# Reading a nanobody interface with antibiotic biosynthesis monooxygenase

The starting design is a nanobody that sits against helices and loops of its target, antibiotic biosynthesis monooxygenase.

Starting nanobody: EVQLVESGGGLVQPGRSLTLSCAASGFISSFNFLGWYRQAPGKQRELVAAIMGDFIYYADSVKGRFTISRDNAKNSIYLQMNSLRPEDTALYYCAAAKFSEMKKYWGQGTQVTVSS

Target: MYAFTQDVPIDAAFYQRIIDGLGDDVPDGLISHLAFELPDGGLRYVDVWESEAHWDRFSEERLHPVVHPLLAELLGAAPPEPPRTELSAVDHWGATGRTRPVRAAGS

Co-folded model of the target and the binder:
Amino acid sequence: MYAFTQDVPIDAAFYQRIIDGLGDDVPDGLISHLAFELPDGGLRYVDVWESEAHWDRFSEERLHPVVHPLLAELLGAAPPEPPRTELSAVDHWGATGRTRPVRAAGS
Amino acid sequence: EVQLVESGGGLVQPGRSLTLSCAASGFISSFNFLGWYRQAPGKQRELVAAIMGDFIYYADSVKGRFTISRDNAKNSIYLQMNSLRPEDTALYYCAAAKFSEMKKYWGQGTQVTVSS
């Protein structure tokens, strides 16, 4: 299990552009993705993945090909993404896909 | 529309400091990205420093020497440039962007020349 938080300086409208570019397929290995608006602007992600390798694959193969062109168009550059804060999971309660085969990632 | 006006450029000796200022005609708090770019003669424009929410970026060539800051009350963005080198000679531009609108605004630039 690989869990983290990440604060990103984008708003919900730009987030929607990213989501539109990703399409509807739930990423392999995603357990939970939450995106919250912060009071002072920006978003906070809270992510749980089956492994860091699942996140790395999604990040490189699907997320960056969508995000990097948007940033290059807007900024003329792709600055480094904000850091992730890794979390040590103590417990996780929830049921996604209890009516489906074990491996259906929610979000 | 939003206008950005840079000031504070000039001719300075190597090892000295300069502070660049960028005054905005609108609220800078409405932008997700505030940045300084530079373009040296014969070079492509490069991002030097940026504020993206609470996250601050510096290009490797200026890290430890330059500091970006903002003052929302004055609608102003600053670049403190210390330990200036001849290779910092460039036209410096202020930029602001709104990610939701895919819109970026540029200043006209201020010249910084570092020479003996």
């Amino acid at each position: 299990m690989y869990a983290f938080t990440q604060d990103v300086p984008i708003d919900a409208a730009f987030y929607q552009r990213i989501i539109d570019g990703l399409g509807d397929d739930v990423p392999d290995g995603l357990i939970s993705h939450l995106a919250f608006e912060l009071p002072d602007g920006g978003l906070r992600y809270v992510d749980v993945w089956e492994s860091e390798a699942h996140w790395d694959r999604f990040s490189e193969e699907r997320l960056h090909p969508v995000v990097h062109p948007l940033l290059a168009e807007l900024l003329g550059a792709a600055p480094p993404e904000p850091p992730r804060t890794e979390l040590s999971a103590v417990d996780h309660w929830g049921a996604t896909g209890r009516t489906r085969p074990v491996r259906a990632a929610g979000s | 529309e939003v206008q950005l006006v840079e000031s504070g450029g000039g001719l300075v000796q190597p090892g000295r400091s300069l502070t660049l200022s960028c005054a905005a005609s609108g609220f800078i708090s409405s932008f997700n990205f505030l940045g300084w770019y530079r373009q040296a003669p014969g070079k492509q424009r490069e991002l030097v420093a940026a504020i993206m929410g609470d996250f601050i970026y510096y290009a490797d060539s200026v890290k430890g020497r330059f500091t970006i800051s903002r003052d929302n009350a004055k609608n102003s963005i600053y670049l403190q440039m210390n330990s200036l080198r001849p290779e910092d000679t460039a036209l410096y531009y202020c930029a602001a962007a709104k990610f939701s609108e895919m819109k970026k605004y540029w200043g006209q630039g201020t010249q910084v020349t570092v020479s003996s």

Numbering runs sequentially along each chain, not by an antibody scheme. The binder's third recognition loop, CDR3, lays F99 and M102 on a hydrophobic patch around target F14 and L74. Binder F33 and Y37 meet target L75, while M52, F55 and Y57 of CDR2 rest on target prolines.

Structures and binding changes alike are computed predictions, unconfirmed by measurement. Each binder mutant is made from, and compared with, the best design so far, called the template.

## The helical patch and neighbouring prolines

Problem: What do F99I, E101Q and K103F do in CDR3?

Solution: Predicted binding is weaker. I99 keeps target F14 and L74 but loses P9, I10 and L75, suggesting that isoleucine cannot span the patch as the ring does. The other two positions hardly engage the target before or after.

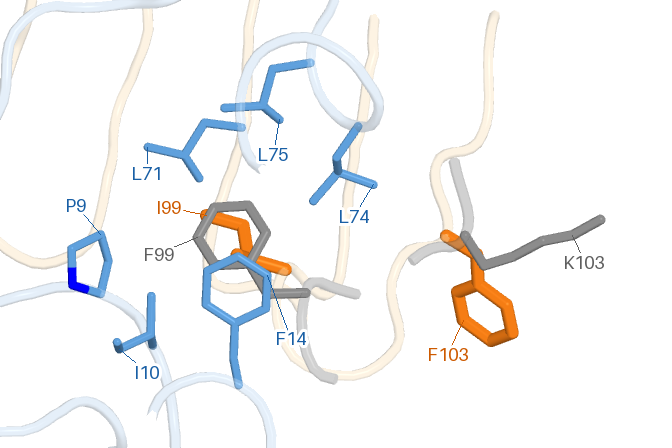
F99I and K103F near target P9, I10, F14, L74 and L75, with old side chains gray, new ones orange and target residues blue. Throughout, dashed lines are the polar contacts of just the one model drawn; the description keeps to bonds found in a majority of the models.

Problem: What if F99I comes with M102Y?

Solution: The prediction is weaker binding. The mutant cannot be placed reliably, so its contacts are unknown. The template's flexible M102 lies along target F14, R17, L70, E73 and L74, a surface that a rigid ring may follow poorly.

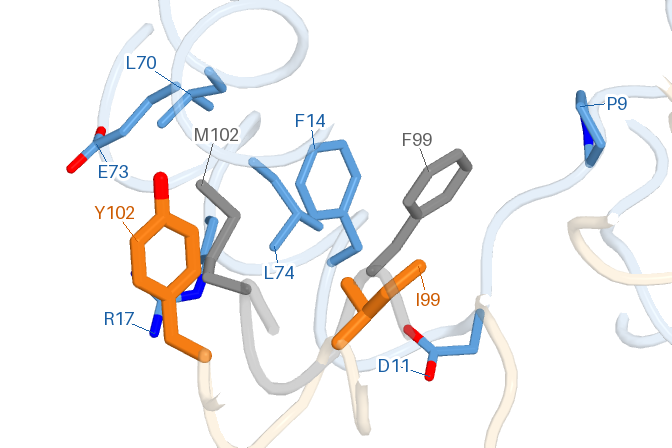
M102Y and F99I with target P9, F14, R17 and L74.

Problem: How does M52F in CDR2 fare alongside K98M and K103Y in CDR3?

Solution: Predicted binding weakens. F52 keeps target P9 but trades P79 for P80, perhaps fitting less well between the prolines. Position 98 loses its faint touch on target L74, while 103 still only grazes it.

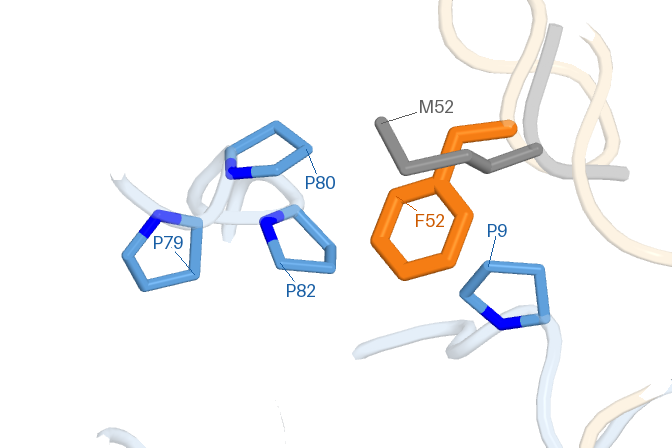
M52F among target P9, P79, P80 and P82.

Problem: What follows from F33M in CDR1 with M102H and K103T?

Solution: Predicted binding is far weaker, and no dependable arrangement emerges. The mutations replace the ring on target L75 and put a polar residue where methionine covered the helices. Either could matter more than changing the peripheral K103.

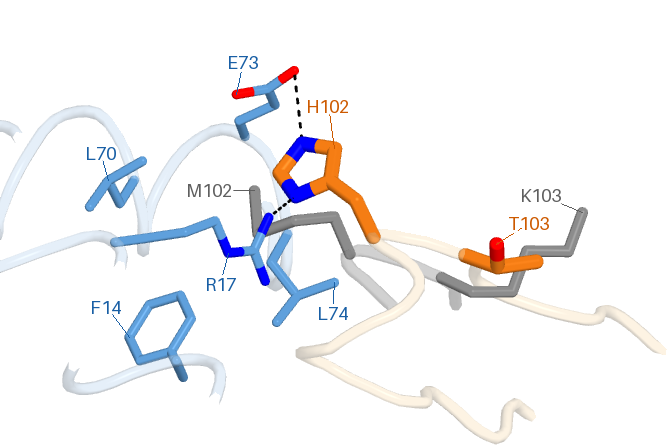
M102H and K103T with target F14, R17, L70, E73 and L74.

Problem: How do the neighbouring mutations F99M and S100T compare with the template?

Solution: They give weaker predicted binding. M99 holds only target F14 and L74, and T100 exchanges a hydrogen bond to target D11 for contact with A13. Binder M102 also loses target F14, hinting that these loop residues settle together.

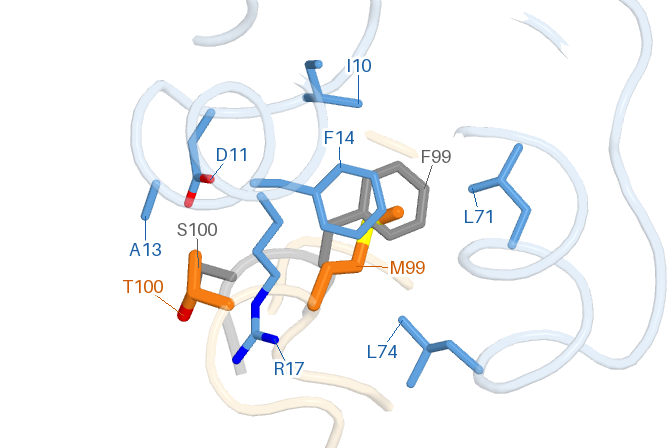
F99M and S100T beside target D11, A13, F14 and L74.

Problem: What about F55Y with F99D?

Solution: Binding is predicted to be much weaker, with no trustworthy placement. Burying aspartate's charge in the hydrophobic patch is a plausible cost, though the added hydroxyl at 55, originally against target P82 and P83, cannot be judged separately.

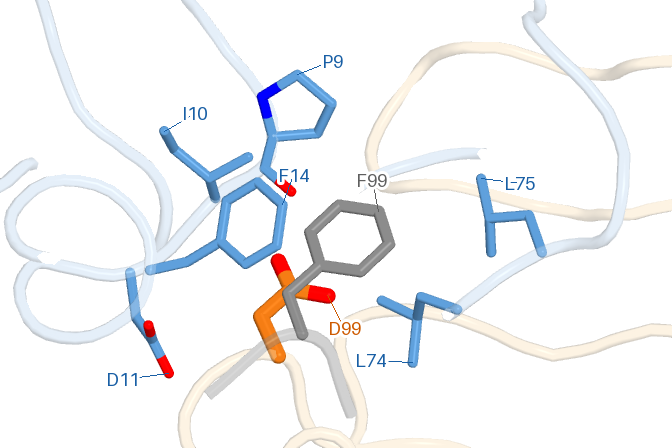
F99D with target P9, I10, D11, F14, L74 and L75.

## The flanks of CDR3

Problem: What happens with F31Y in CDR1 and K104I in CDR3?

Solution: Predicted binding is stronger, and both mutations enter the template. K104 lay against target L74 and L75 and hydrogen-bonded to their backbone; I104 simply rests on L75, and binder A97 loses target L74. Position 31 has no steady contact either way. These contacts do not explain the gain, although isoleucine may be cheaper to bury than lysine.

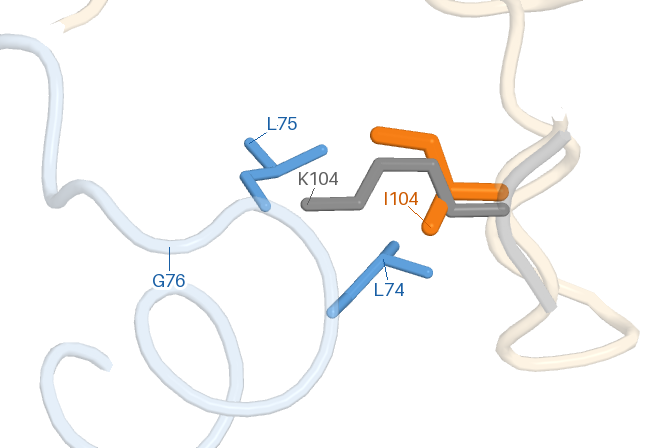
K104I beside target L74, L75 and G76.

Problem: What does K98S do alone?

Solution: It strengthens predicted binding and is carried forward. Lysine had no steady contact, and serine only brushes target L74, so the effect is probably indirect, with a small residue letting the loop resettle. Binder N32 gains target P9 and binder A97 regains target L74, while F99 lets go of target L75 and S100 loses its hydrogen bond to target D11.

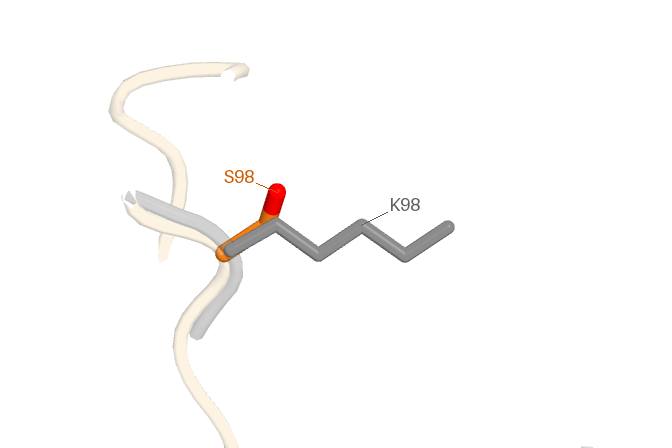
K98S, with no target residue near enough to draw.

## CDR1 and CDR2 at the prolines

Problem: How does M52I fare by itself?

Solution: Weaker binding is predicted. Isoleucine still meets target P9 and P79, but binder Y57 loses P79. Branching close to the backbone may disturb packing that flexible methionine allows, a reading also consistent with the earlier rigid F52.

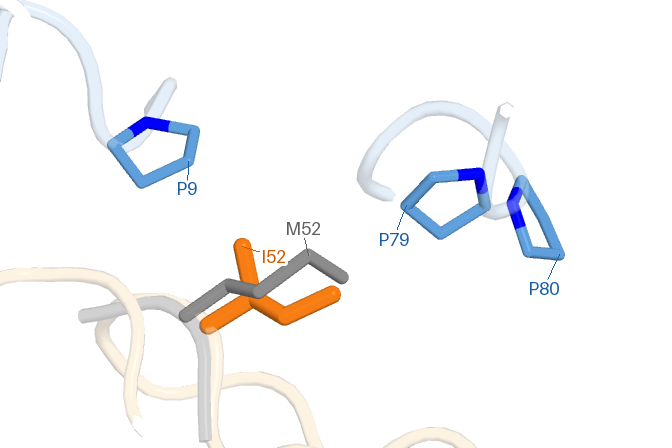
M52I with target P9, P79 and P80.

Problem: What results from N32L with F55P?

Solution: Predicted binding is weaker. L32 touches target P9, I10, G41 and G42 but lacks the hydrogen bond that the template's N32 makes to the P9 backbone. P55 leaves target P82 and P83, binder L47 and Y57 lose target P79, and F99 loses target P9. Leucine's extra packing apparently cannot offset these losses.

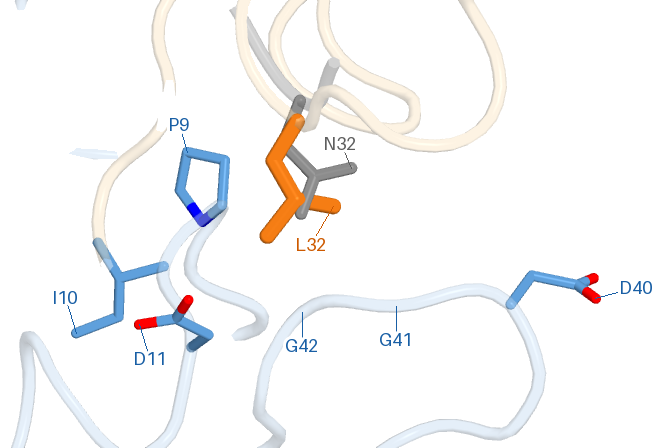
N32L near target P9, I10, G41 and G42.

## Around target P9, D11 and the helices

Problem: What do I56L in CDR2 and S100G and E101K in CDR3 do together?

Solution: Predicted binding becomes stronger, and all three join the template. Where S100 only skimmed target D11 and A13, G100 hydrogen-bonds to D11 through its backbone, perhaps helped by glycine's flexibility. Positions 56 and 101 make no steady contact before or after, but lysine could suit the acidic neighbourhood, so no single mutation earns the credit.

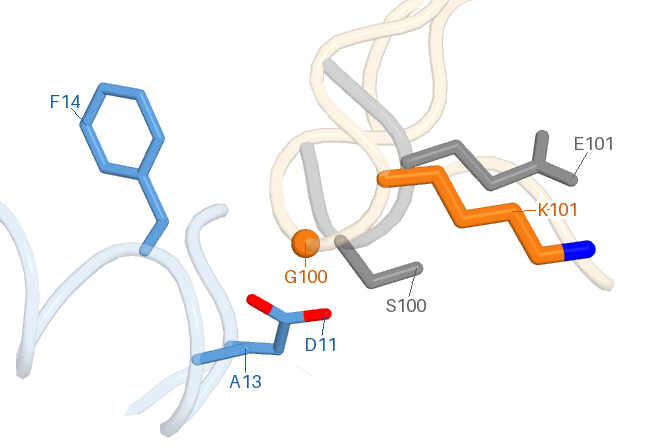
S100G and E101K near target D11, A13 and F14.

Problem: How does a mutant with G53E in CDR2, F99L and M102L fare?

Solution: Its predicted binding is far weaker. L99 gains target L75 but drops P9 and I10, and L102 drops target E73 and L74, suggesting insufficient reach. E53 now lies on target P9, G41 and G42, possibly displacing binder N32, which loses its hold on P9.

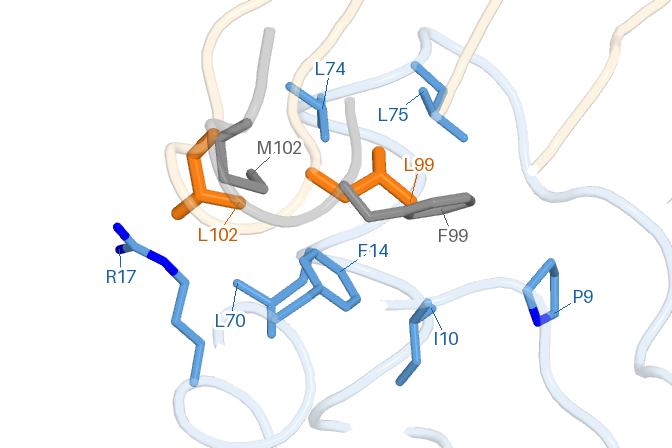
F99L and M102L with target P9, I10, F14, R17 and L74.

Problem: What is the effect of S98M with I104F?

Solution: Much weaker binding is predicted. M98 still only grazes target L74, while F104 covers both L74 and L75. Binder N32 shifts its hydrogen bond from target P9 to D11, and binder Y37 stops packing against target L75 and bonds to the A77 backbone. The added bulk may be shifting the whole interface.

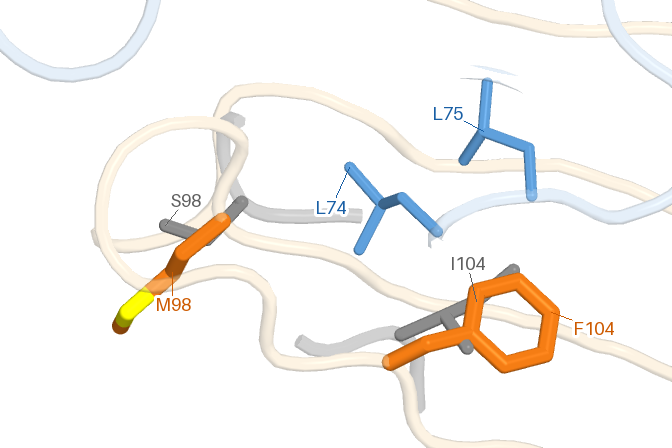
I104F and S98M beside target L74 and L75.

Problem: What about N32L, Y57M and A97M, one in each CDR?

Solution: Predicted binding weakens greatly, and the mutant's placement is uncertain. Possible costs include removing the hydrogen bond to target P9, taking a ring off target P79 and P80, and crowding target L74 where alanine sat.

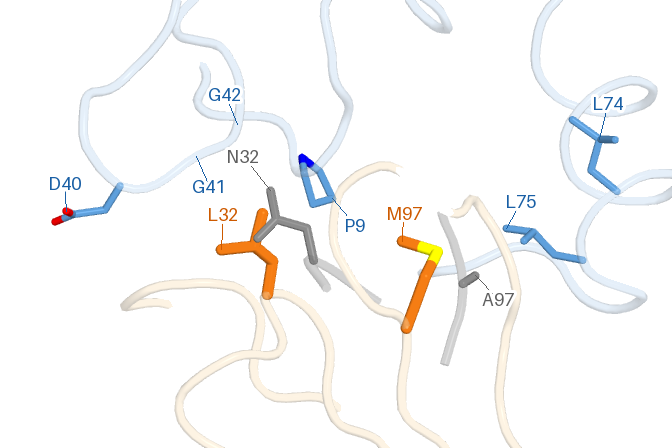
N32L and A97M with target P9, G41, G42, L74 and L75.

Problem: What comes of N32D, F55W and F99Y?

Solution: The result is far weaker predicted binding. D32 gives up target P9 and puts a negative charge near target D11, a likely repulsion. W55 keeps target P82 but swaps P83 for E81. Y99 retains phenylalanine's contacts and adds target L75, so its share in the loss is unclear.

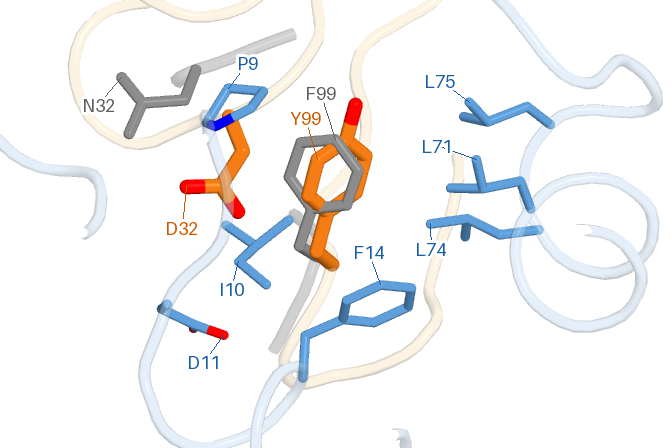
F99Y and N32D near target P9, D11, F14, L74 and L75.

Problem: How do S98Y and G100S affect the template?

Solution: They make predicted binding much weaker. Y98 scarcely reaches target L74, S100 still hydrogen-bonds to target D11, and F99 gains target L75, though binder N32 loses its packing against target P9. These modest changes explain little, but the outcome fits a preference for a small residue at 98.

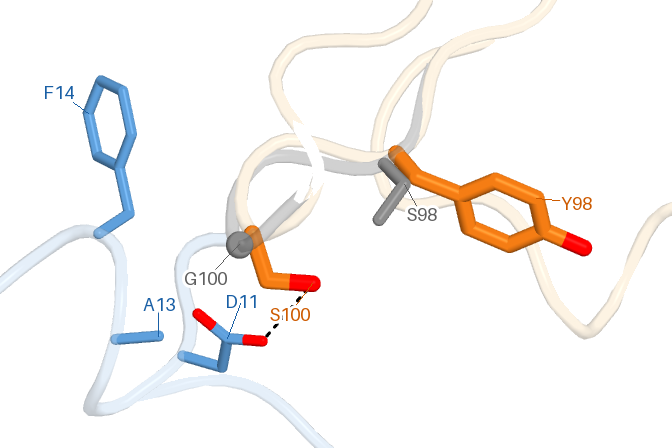
G100S and S98Y with target D11, A13 and F14.

## The whole interface

The best design carries F31Y, I56L, K98S, S100G, E101K and K104I. Its predicted binding is far stronger than the starting design's, and its interface is modelled with confidence.

Final nanobody: EVQLVESGGGLVQPGRSLTLSCAASGFISSYNFLGWYRQAPGKQRELVAAIMGDFLYYADSVKGRFTISRDNAKNSIYLQMNSLRPEDTALYYCAAASFGKMKIYWGQGTQVTVSS

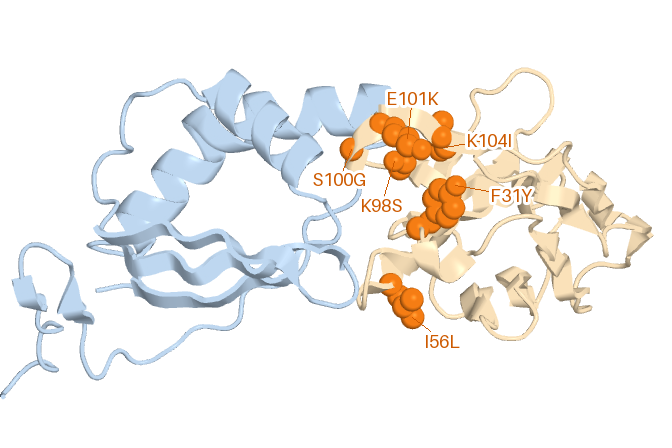
The final complex, with the target pale blue, the binder pale orange and side chains that differ from the start as orange spheres.

The predictions favor hydrophobic side chains with reach over target F14 and L74: phenylalanine at binder position 99 and methionine at 102, although neither was mutated alone. Binder F33, Y37 and I104 gather around target L75, and the small A97 meets target L74. The target's prolines appear to suit a flexible methionine at 52 and aromatic rings at 55 and 57.

Around this core, the predictions favor small residues at 98 and 100 and a neutral asparagine at 32 that bonds to the target's P9 backbone. They argue against negative charge near target D11, polar or shorter replacements on the hydrophobic patch, and added bulk at binder 97 and 98.